Mutating a minibinder against a PfkB carbohydrate kinase domain

The target is a carbohydrate kinase PfkB domain-containing protein from Alphaproteobacteria.

Target sequence: MNFQMHSMSASYGQVVGTGLVALDRIHVDEQEPLFEELGGSCGNVLISLAMLGRSVIPLLRLGTDRVGERLERDLRLAGADTKLVWLDEEIRTPVIVEMLDLASSDHSFSFVCPHSFERFGGFEPITLRELEPARPAVSSCAVFYADRVSAAICDAMEAAADGGAIVHFEPSSISDPDLFERALSAAHIFKYSADRLDPDVAERLRPEAFSIVTAGRFGLEVRHDGAAYRCEAIDAGVVKDTCGAGDMVTLGLIDAIIQAGVRGSEGLSLPIVLSGVKSGQRLAAANCAYIGARGLFRERGPQHARTILAAF

Starting binder sequence: EPVEIRVFKKNGKKIILRFPKDVPLDRELLRRIGLTDEKIDELLENGNEVEFDEDDDDIRKMLEDAL

Co-folded model of the target and the binder:
């Protein structure tokens, strides 16, 4: 095996992802210091994969504002290839403010209603304009991640599937039923919360695909080929913040798929999926001890996270 | 000023969303935040609180969808 074969294999281990990336602005006990870090479900998965040394290409539309420039920089400094992060003057980059009171364990979330108070932006999906230059990466990646839908995102999911990627679809709601059905039809992995989606939606999933139904402290089920496989939640011990727990499970799953060298849905197997979600559950449990969706990465670093994923 | 949604545990299990009592909330705003019609009915009938059987991660994901 020569160096050129390893370089070409890196593109087969590549993750392309699109969805919500936002700035988390966190206040603890209503006092300074305020701290900020990249967040959003897609952001948490992609930046964490990059920090773990995986080849990651975010496919995003962000604003030309200070926040959008910061999020692009955070992804790039983590090791992601940001060539498909588009900065757009017409977009205001999303910010999510979290207020924590450690004494009461209360959380507060705030956003500005776009109709009445225009202080923070909303999610803006890619369009065909951003997708066209992305098609080579989309068609050659090993994993395509999406947690939102648009016509262009569905086009990307379908192109990724045709190119032999594992398509990971992880919605938290149904915003457009027709686009949702397109996304579901393209998915090889459909991960969702039982608290937010009716499990009946998974009945239209492809027979060879996997669904992962999460239920918080009750763990998760992997469903495949008419059977269900329960993965009990791991006791986190002292819990400060469960935000990002689902993203850590997804991280473990995608990392395991890449580690196994999976290319194409034929290579995706139940043992790989079970191993990945279980490693992700260990990571999610460890992450809960820290504030923020990626608190474990912030406080202990990516090598510690890698050690947790590698444990059995 | 922003609409603040508080999430906390009561008796160690349910997460409660609490809205300011003096803020005029309507059904369309509450739907965009991510509440179901059943939860909106509960909120409007019982004052400013609704119980959920969801953890902080699920509530965060619901709010992310409102963006």
């Amino acid at each position: 095996m020569n160096f050129q074969m390893h370089s070409m294999s890196a593109s087969y281990g590549q993750v392309v992802g699109t969805g919500l990336v936002a700035l988390d602005r966190i206040h603890v006990d209503e006092q300074e210091p305020l701290f900020e870090e990249l967040g959003g479900s897609c952001g948490n998965v992609l930046i964490s994969l990059a920090m773990l040394g995986r080849s990651v290409i975010p496919l995003l539309r962000l604003g030309t504002d200070r926040v959008g420039e910061r999020l692009e920089r955070d992804l790039r400094l983590a090791g992601a290839d940001t060539k498909l992060v588009w900065l757009d003057e017409e977009i205001r980059t999303p910010v999510i403010v979290e207020m924590l009171d450690l004494a009461s364990s209360d959380h507060s979330f705030s956003f500005v209603c776009p109709h009445s108070f225009e202080r923070f932006g909303g999610f803006e999906p890619i369009t065909l304009r951003e997708l066209e230059p992305a098609r080579p990466a989309v068609s050659s990646c090993a994993v395509f991640y999406a947690d939102r839908v648009s016509a262009a995102i569905c086009d990307a999911m379908e192109a990724a599937a045709d190119g032999g990627a594992i398509v990971h679809f992880e919605p938290s709601s149904i915003s457009d039923p027709d686009l949702f059905e397109r996304a579901l039809s393209a998915a090889h992995i459909f991960k969702y919360s039982a608290d937010r989606l009716d499990p009946d939606v998974a009945e239209r999933l492809r027979p060879e695909a996997f669904s992962i139904v999460t239920a918080g402290r009750f763990g998760l089920e992997v469903r495949h080929d008419g059977a269900a496989y329960r993965c009990e939640a791991i006791d986190a011990g002292v819990v400060k913040d469960t935000c990002g727990a689902g993203d850590m499970v997804t991280l473990g799953l995608i990392d395991a798929i890449i580690q196994a060298g999976v290319r194409g849905s034929e290579g995706l197997s139940l043992p790989i999926v079970l191993s990945g979600v279980k490693s992700g559950q260990r990571l999610a449990a460890a992450n809960c001890a820290y504030i923020g969706a990626r608190g474990l990465f912030r406080e202990r670093g990516p090598q510690h996270a890698r050690t947790i994923l590698a444990a059995f | 000023e922003p609409v603040e949604i508080r999430v906390f545990k009561k008796n160690g299990k349910k997460i409660i969303l609490r809205f300011p009592k003096d803020v005029p909330l309507d059904r369309e705003l509450l739907r965009r935040i991510g509440l179901t019609d059943e939860k909106i009915d509960e909120l409007l009938e019982n004052g400013n609180e609704v119980e959920f059987d969801e953890d902080d991660d699920d509530i965060r994901k619901m709010l992310e969808d409102a963006l």

All structures and outcomes here come from computing and comparing models of the complex, and none is measured.

1. With the starting design as the reference, what happens if binder Val7 goes to Gly and Glu54 to Ser? Prediction: The design is a poorer predicted binder. Val7, in the first strand, only grazes target Phe109, while loop residue Glu54 rests against target Asp195. The mutant has no reliable placement on the target. Glycine may loosen the strand, but the effects of the two mutations cannot be separated.

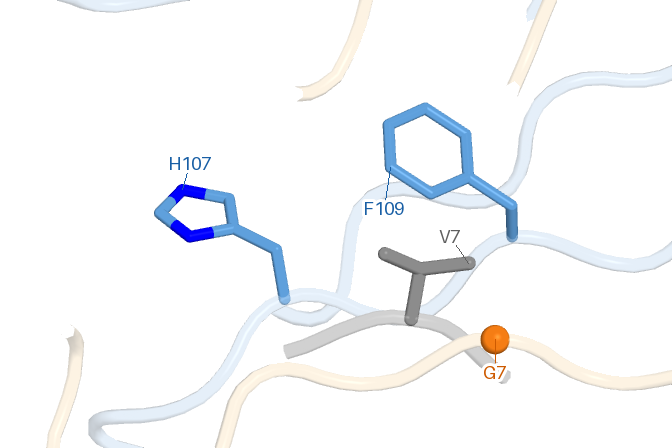
Val7 to Gly near target His107 and Phe109, with the old side chain gray, the new one orange and target residues blue. Only one of the repeated predictions is pictured each time, with dashes for its possible hydrogen bonds; some don't hold up in repeat predictions, and the text doesn't count them.

2. What about binder Arg6 to Pro together with Glu64 to Lys? Prediction: The calculation strongly disfavors the pair. Arg6, in the first strand, has no lasting contact, whereas Glu64, in the third helix, touches target Leu20 and makes a backbone hydrogen bond to target Arg148. No clear binding mode emerges for the mutant. Proline could disrupt the strand, the charge reversal could upset the helix's contacts, or both.

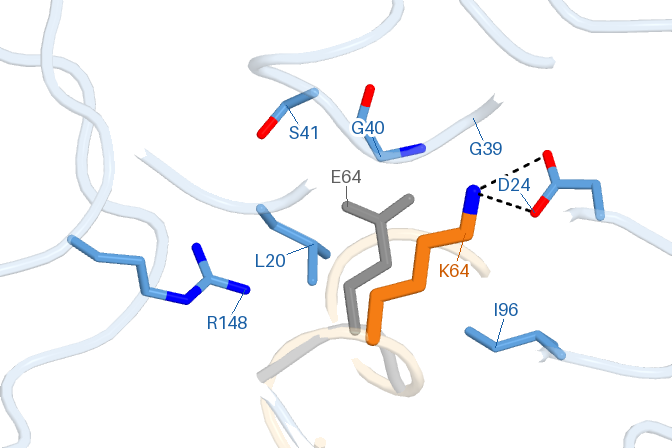
Glu64 to Lys, with target Leu20, Asp24 and Arg148.

3. Can one positive side chain replace another, as in binder Arg60 to Lys? Prediction: This is a far poorer predicted binder. From the third helix, Arg60 forms salt bridges with target Asp24 and Glu98 and lies against Ile96, Phe109 and Cys243. Lysine keeps the charge but offers fewer hydrogen bonds, which may matter in this particular reference, although its own position is uncertain.

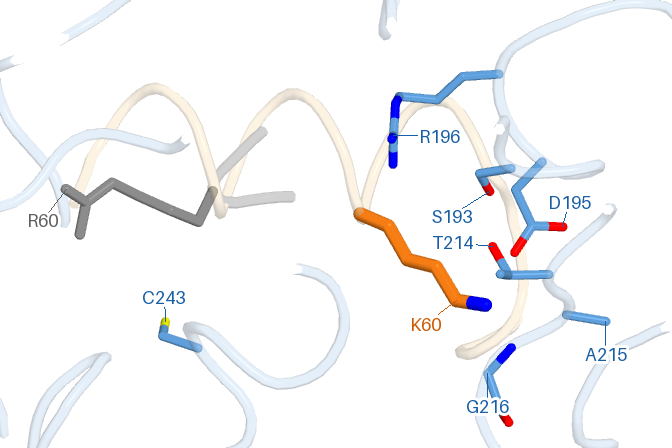
Arg60 to Lys overlaid on the reference pose, with target Asp195, Arg196 and Cys243.

4. How does the neighbouring binder mutation, Lys61 to Tyr, fare? Prediction: It is heavily disfavored by the calculation. Lys61 pairs with target Asp247 and touches Ser41 and Arg196. The mutant cannot be placed reliably, but a bulky, neutral ring would be unable to keep that salt bridge.

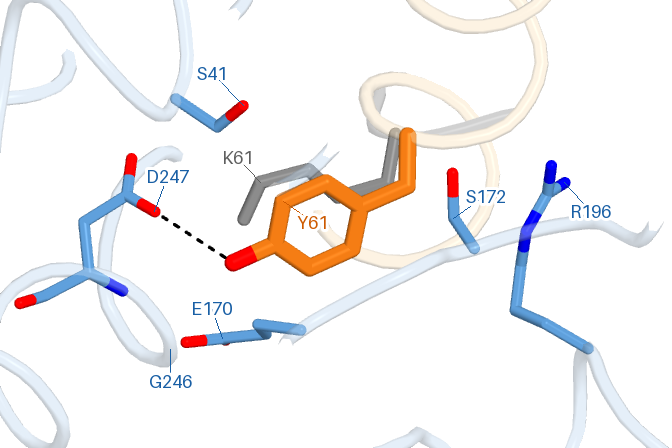
Lys61 to Tyr, with target Ser41, Arg196 and Asp247.

5. What does Leu67 to Arg do at the binder's C-terminus? Prediction: Predicted binding is much poorer. Leu67 nestles against target Leu20 and Ile96, and its backbone hydrogen-bonds to that of Phe123. Arginine's contacts are unresolved, but its charge probably suits these hydrophobic neighbours badly.

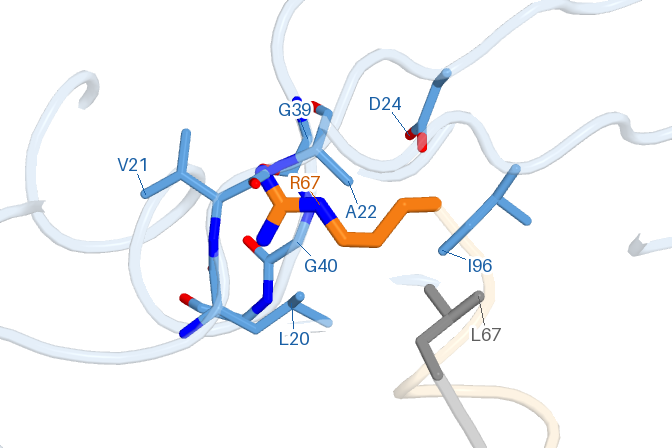
Leu67 to Arg overlaid on the reference pose, with target Leu20 and Ile96.

6. What follows from Asp56 to His in a binder loop? Prediction: The calculation disfavors it. Asp56 makes a backbone hydrogen bond to target Thr242 and sits near the like charge of target Asp241. Histidine might be expected to ease that repulsion, yet the mutant finds no dependable pose. The contacts do not explain the result.

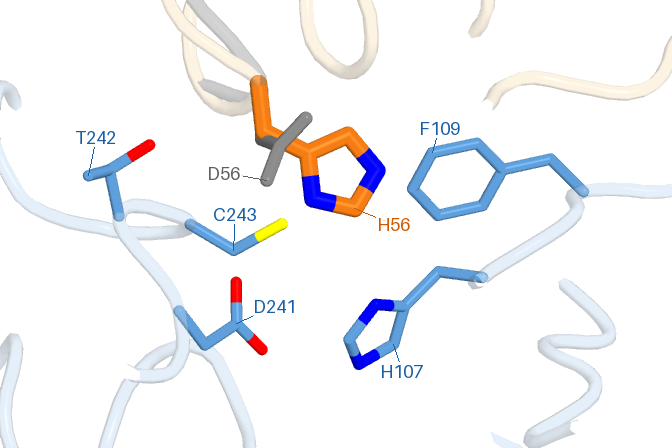
Asp56 to His, with target Asp241, Thr242 and Cys243.

7. What if the binder's third helix takes both Met62 to Asn and Glu64 to Tyr? Prediction: The result is a far poorer predicted binder. Met62 only brushes target Arg196, while Glu64 meets target Leu20 and Arg148. Asparagine is a weak helix former and tyrosine trades charge for bulk, so either could contribute. The mutant's contacts are too uncertain to decide.

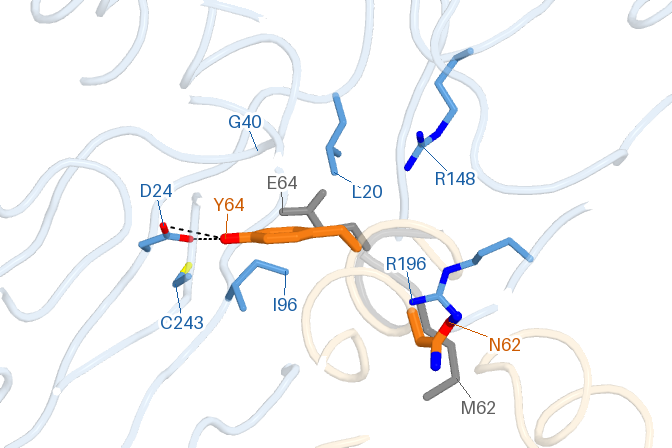
Met62 to Asn and Glu64 to Tyr, with target Leu20, Arg148 and Arg196.

8. And binder Glu64 to Tyr alone? Prediction: It too is strongly disfavored, so the previous loss does not require Asn62. Again no pose is trustworthy. The site by target Leu20 and Arg148 may prefer a flexible acidic side chain, a reading that also fits the design carrying Lys64.

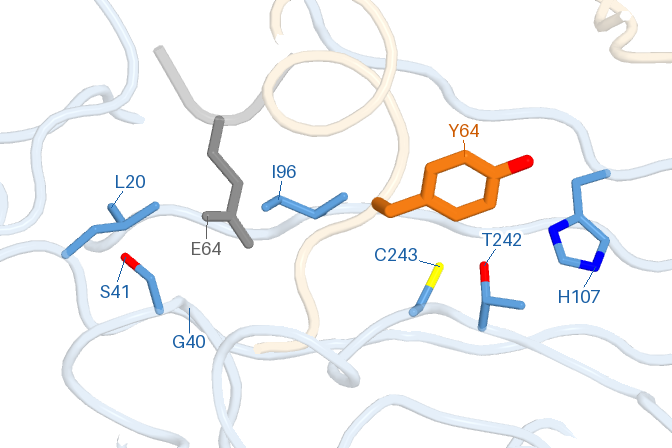
Glu64 to Tyr overlaid on the reference pose, with target Leu20, Gly40 and Ile96.

9. How does the binder's loop respond to Asp58 to Leu? Prediction: The design is a much poorer predicted binder. Asp58 hydrogen-bonds to target Ser193, though it lies near the negative Asp195. Leucine's placement is unclear, but its side chain cannot hydrogen-bond, and that loss may outweigh any relief of repulsion.

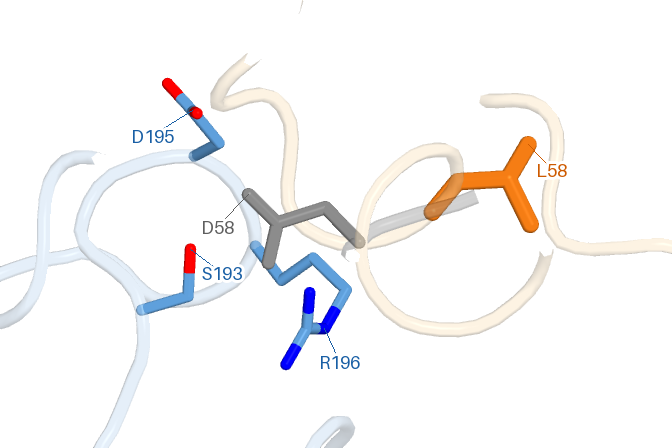
Asp58 to Leu overlaid on the reference pose, with target Ser193, Asp195 and Arg196.

10. What comes of Ile16 to Thr in the binder's second strand? Prediction: This is a better predicted binder, and it becomes the reference. Ile16 has no persistent contact. Thr16 lies against target Ser108 and pairs its backbone with those of His107 and Phe109, as the binder shifts and its Leu67 leaves target Ile96. Threonine suits strands and is more polar than isoleucine, so it may help this edge settle alongside the target's strand.

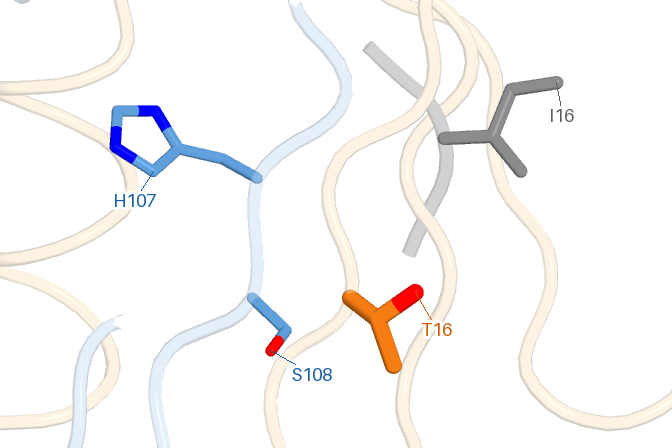
Ile16 to Thr, with the old binder overlaid on the new pose beside target His107 and Ser108.

11. With Thr16 in place, what does binder Met62 to Ile do? Prediction: The calculation disfavors it by a wide margin. Met62 makes only glancing contact with target Arg196, and the mutant has no settled pose, so contacts explain little. Isoleucine branches close to the backbone and may disturb the third helix or its packing within the binder.

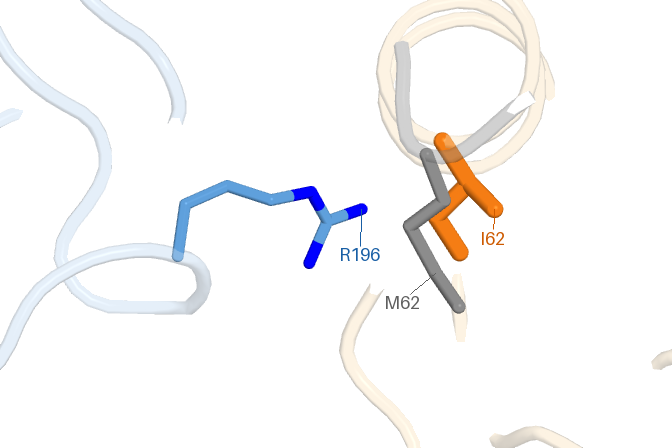
Met62 to Ile beside target Arg196.

12. What happens when binder Arg60 to Lys is combined with Leu63 to Ala? Prediction: The pair is favored by the calculation, and both mutations join the reference. Lys60 keeps the salt bridges to target Asp24 and Glu98 and the contacts with Ile96 and Phe109, but loses Cys243. In the same helix, Leu63 touches target Phe109 and Phe111, whereas Ala63 reaches only Phe111. Lysine fares badly in design 3, so context evidently matters, but the difference could come from Thr16, Ala63 or both.

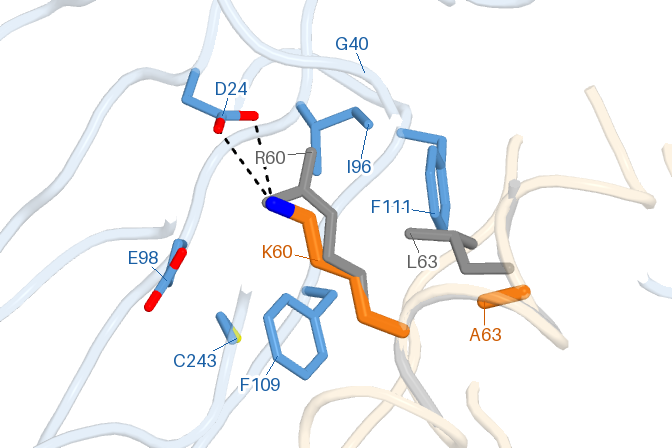
Arg60 to Lys and Leu63 to Ala, with target Asp24, Glu98, Phe109 and Phe111.

13. What is the effect of Leu17 to Phe in the binder's second strand? Prediction: It gives a better predicted binder and is carried forward. Both side chains rest on target Phe109, where an aromatic partner may fit more snugly. The pose also shifts: binder Lys14 meets target Asp106, binder Glu54 forms a salt bridge with target Arg196, and binder Asp55 gains a backbone hydrogen bond to target Asp195. Some contacts with target Ser105, His107 and Ser173 disappear, so the effect may extend well beyond the ring.

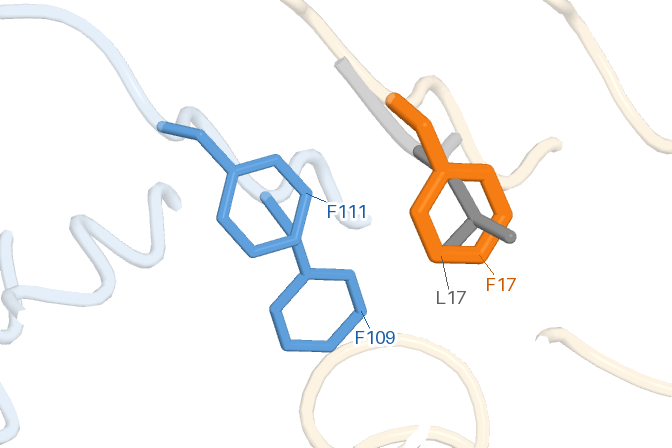
Leu17 to Phe, with target Phe109 and Phe111.

14. How do binder Arg18 to Tyr and Ile33 to Met fare together? Prediction: They make a poorer predicted binder, and the reference stands. In the second strand, Tyr18 keeps the backbone pairing with target Phe109 and Phe111, but merely touches Ser108, to which Arg18 hydrogen-bonds. In the first helix, Met33 preserves a backbone hydrogen bond to target Arg196. Among other changes, binder Glu54 and Asp55 lose their newly gained bonds. Lost polar contacts may explain the decline, though neither mutation is isolated.

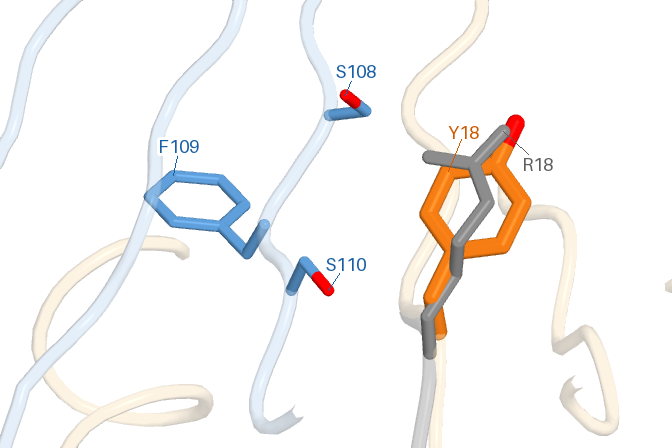
Arg18 to Tyr, with target Ser108, Phe109 and Ser110.

15. What about binder Asn48 to Gly along with Met62 to Ile? Prediction: This design is strongly disfavored and is set aside. Loop position 48 has no stable target contact before or after, and position 62 still just skims target Arg196. Binder Lys61 gains a salt bridge to target Asp247, but binder Arg18 loses contacts with target Ser110 and Phe111, and binder Pro20 leaves target Arg119. Design 11 makes Ile62 the likelier cause, perhaps acting through the binder's fold.

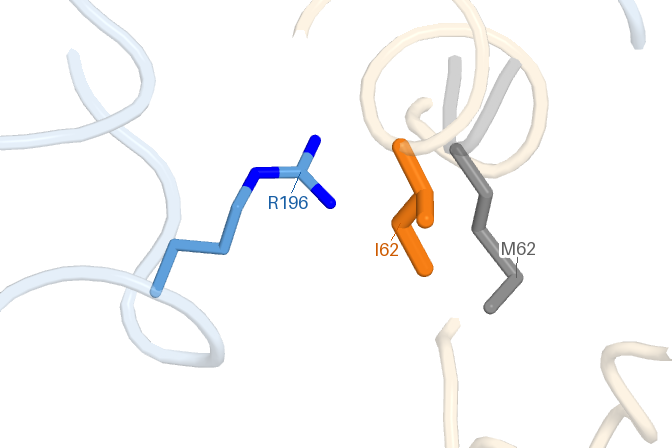
Met62 to Ile, with target Arg196.

The best overall is design 13, a far better predicted binder than the start, with a confidently modelled interface. It carries Ile16 to Thr, Leu17 to Phe, Arg60 to Lys and Leu63 to Ala.

Final binder sequence: EPVEIRVFKKNGKKITFRFPKDVPLDRELLRRIGLTDEKIDELLENGNEVEFDEDDDDIKKMAEDAL

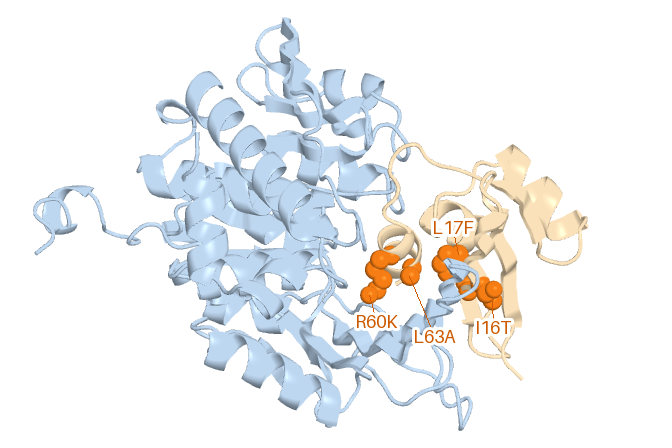
The whole final complex, with the target pale blue, the binder pale orange and side chains that differ from the start as orange spheres.

What, then, does this target want? The predictions favor a binder strand, positions 14 to 18, whose backbone pairs with the target from His107 to Phe111. Within it they prefer threonine at 16 and an aromatic ring at 17 against target Phe109, and possibly arginine at 18 to hydrogen-bond with target Ser108.

Around the binder's third helix, they favor a positive residue at 60 for target Asp24 and Glu98, with lysine succeeding only alongside Thr16 and Ala63. They also favor keeping binder Asp56, Asp58, Lys61 and Glu64, and a hydrophobic Leu67 against target Leu20, Ile96 and Phe111. They disfavor histidine at 56, leucine at 58, tyrosine at 61 or 64 and arginine at 67. Isoleucine at 62 is disfavored too, even though that position hardly meets the target.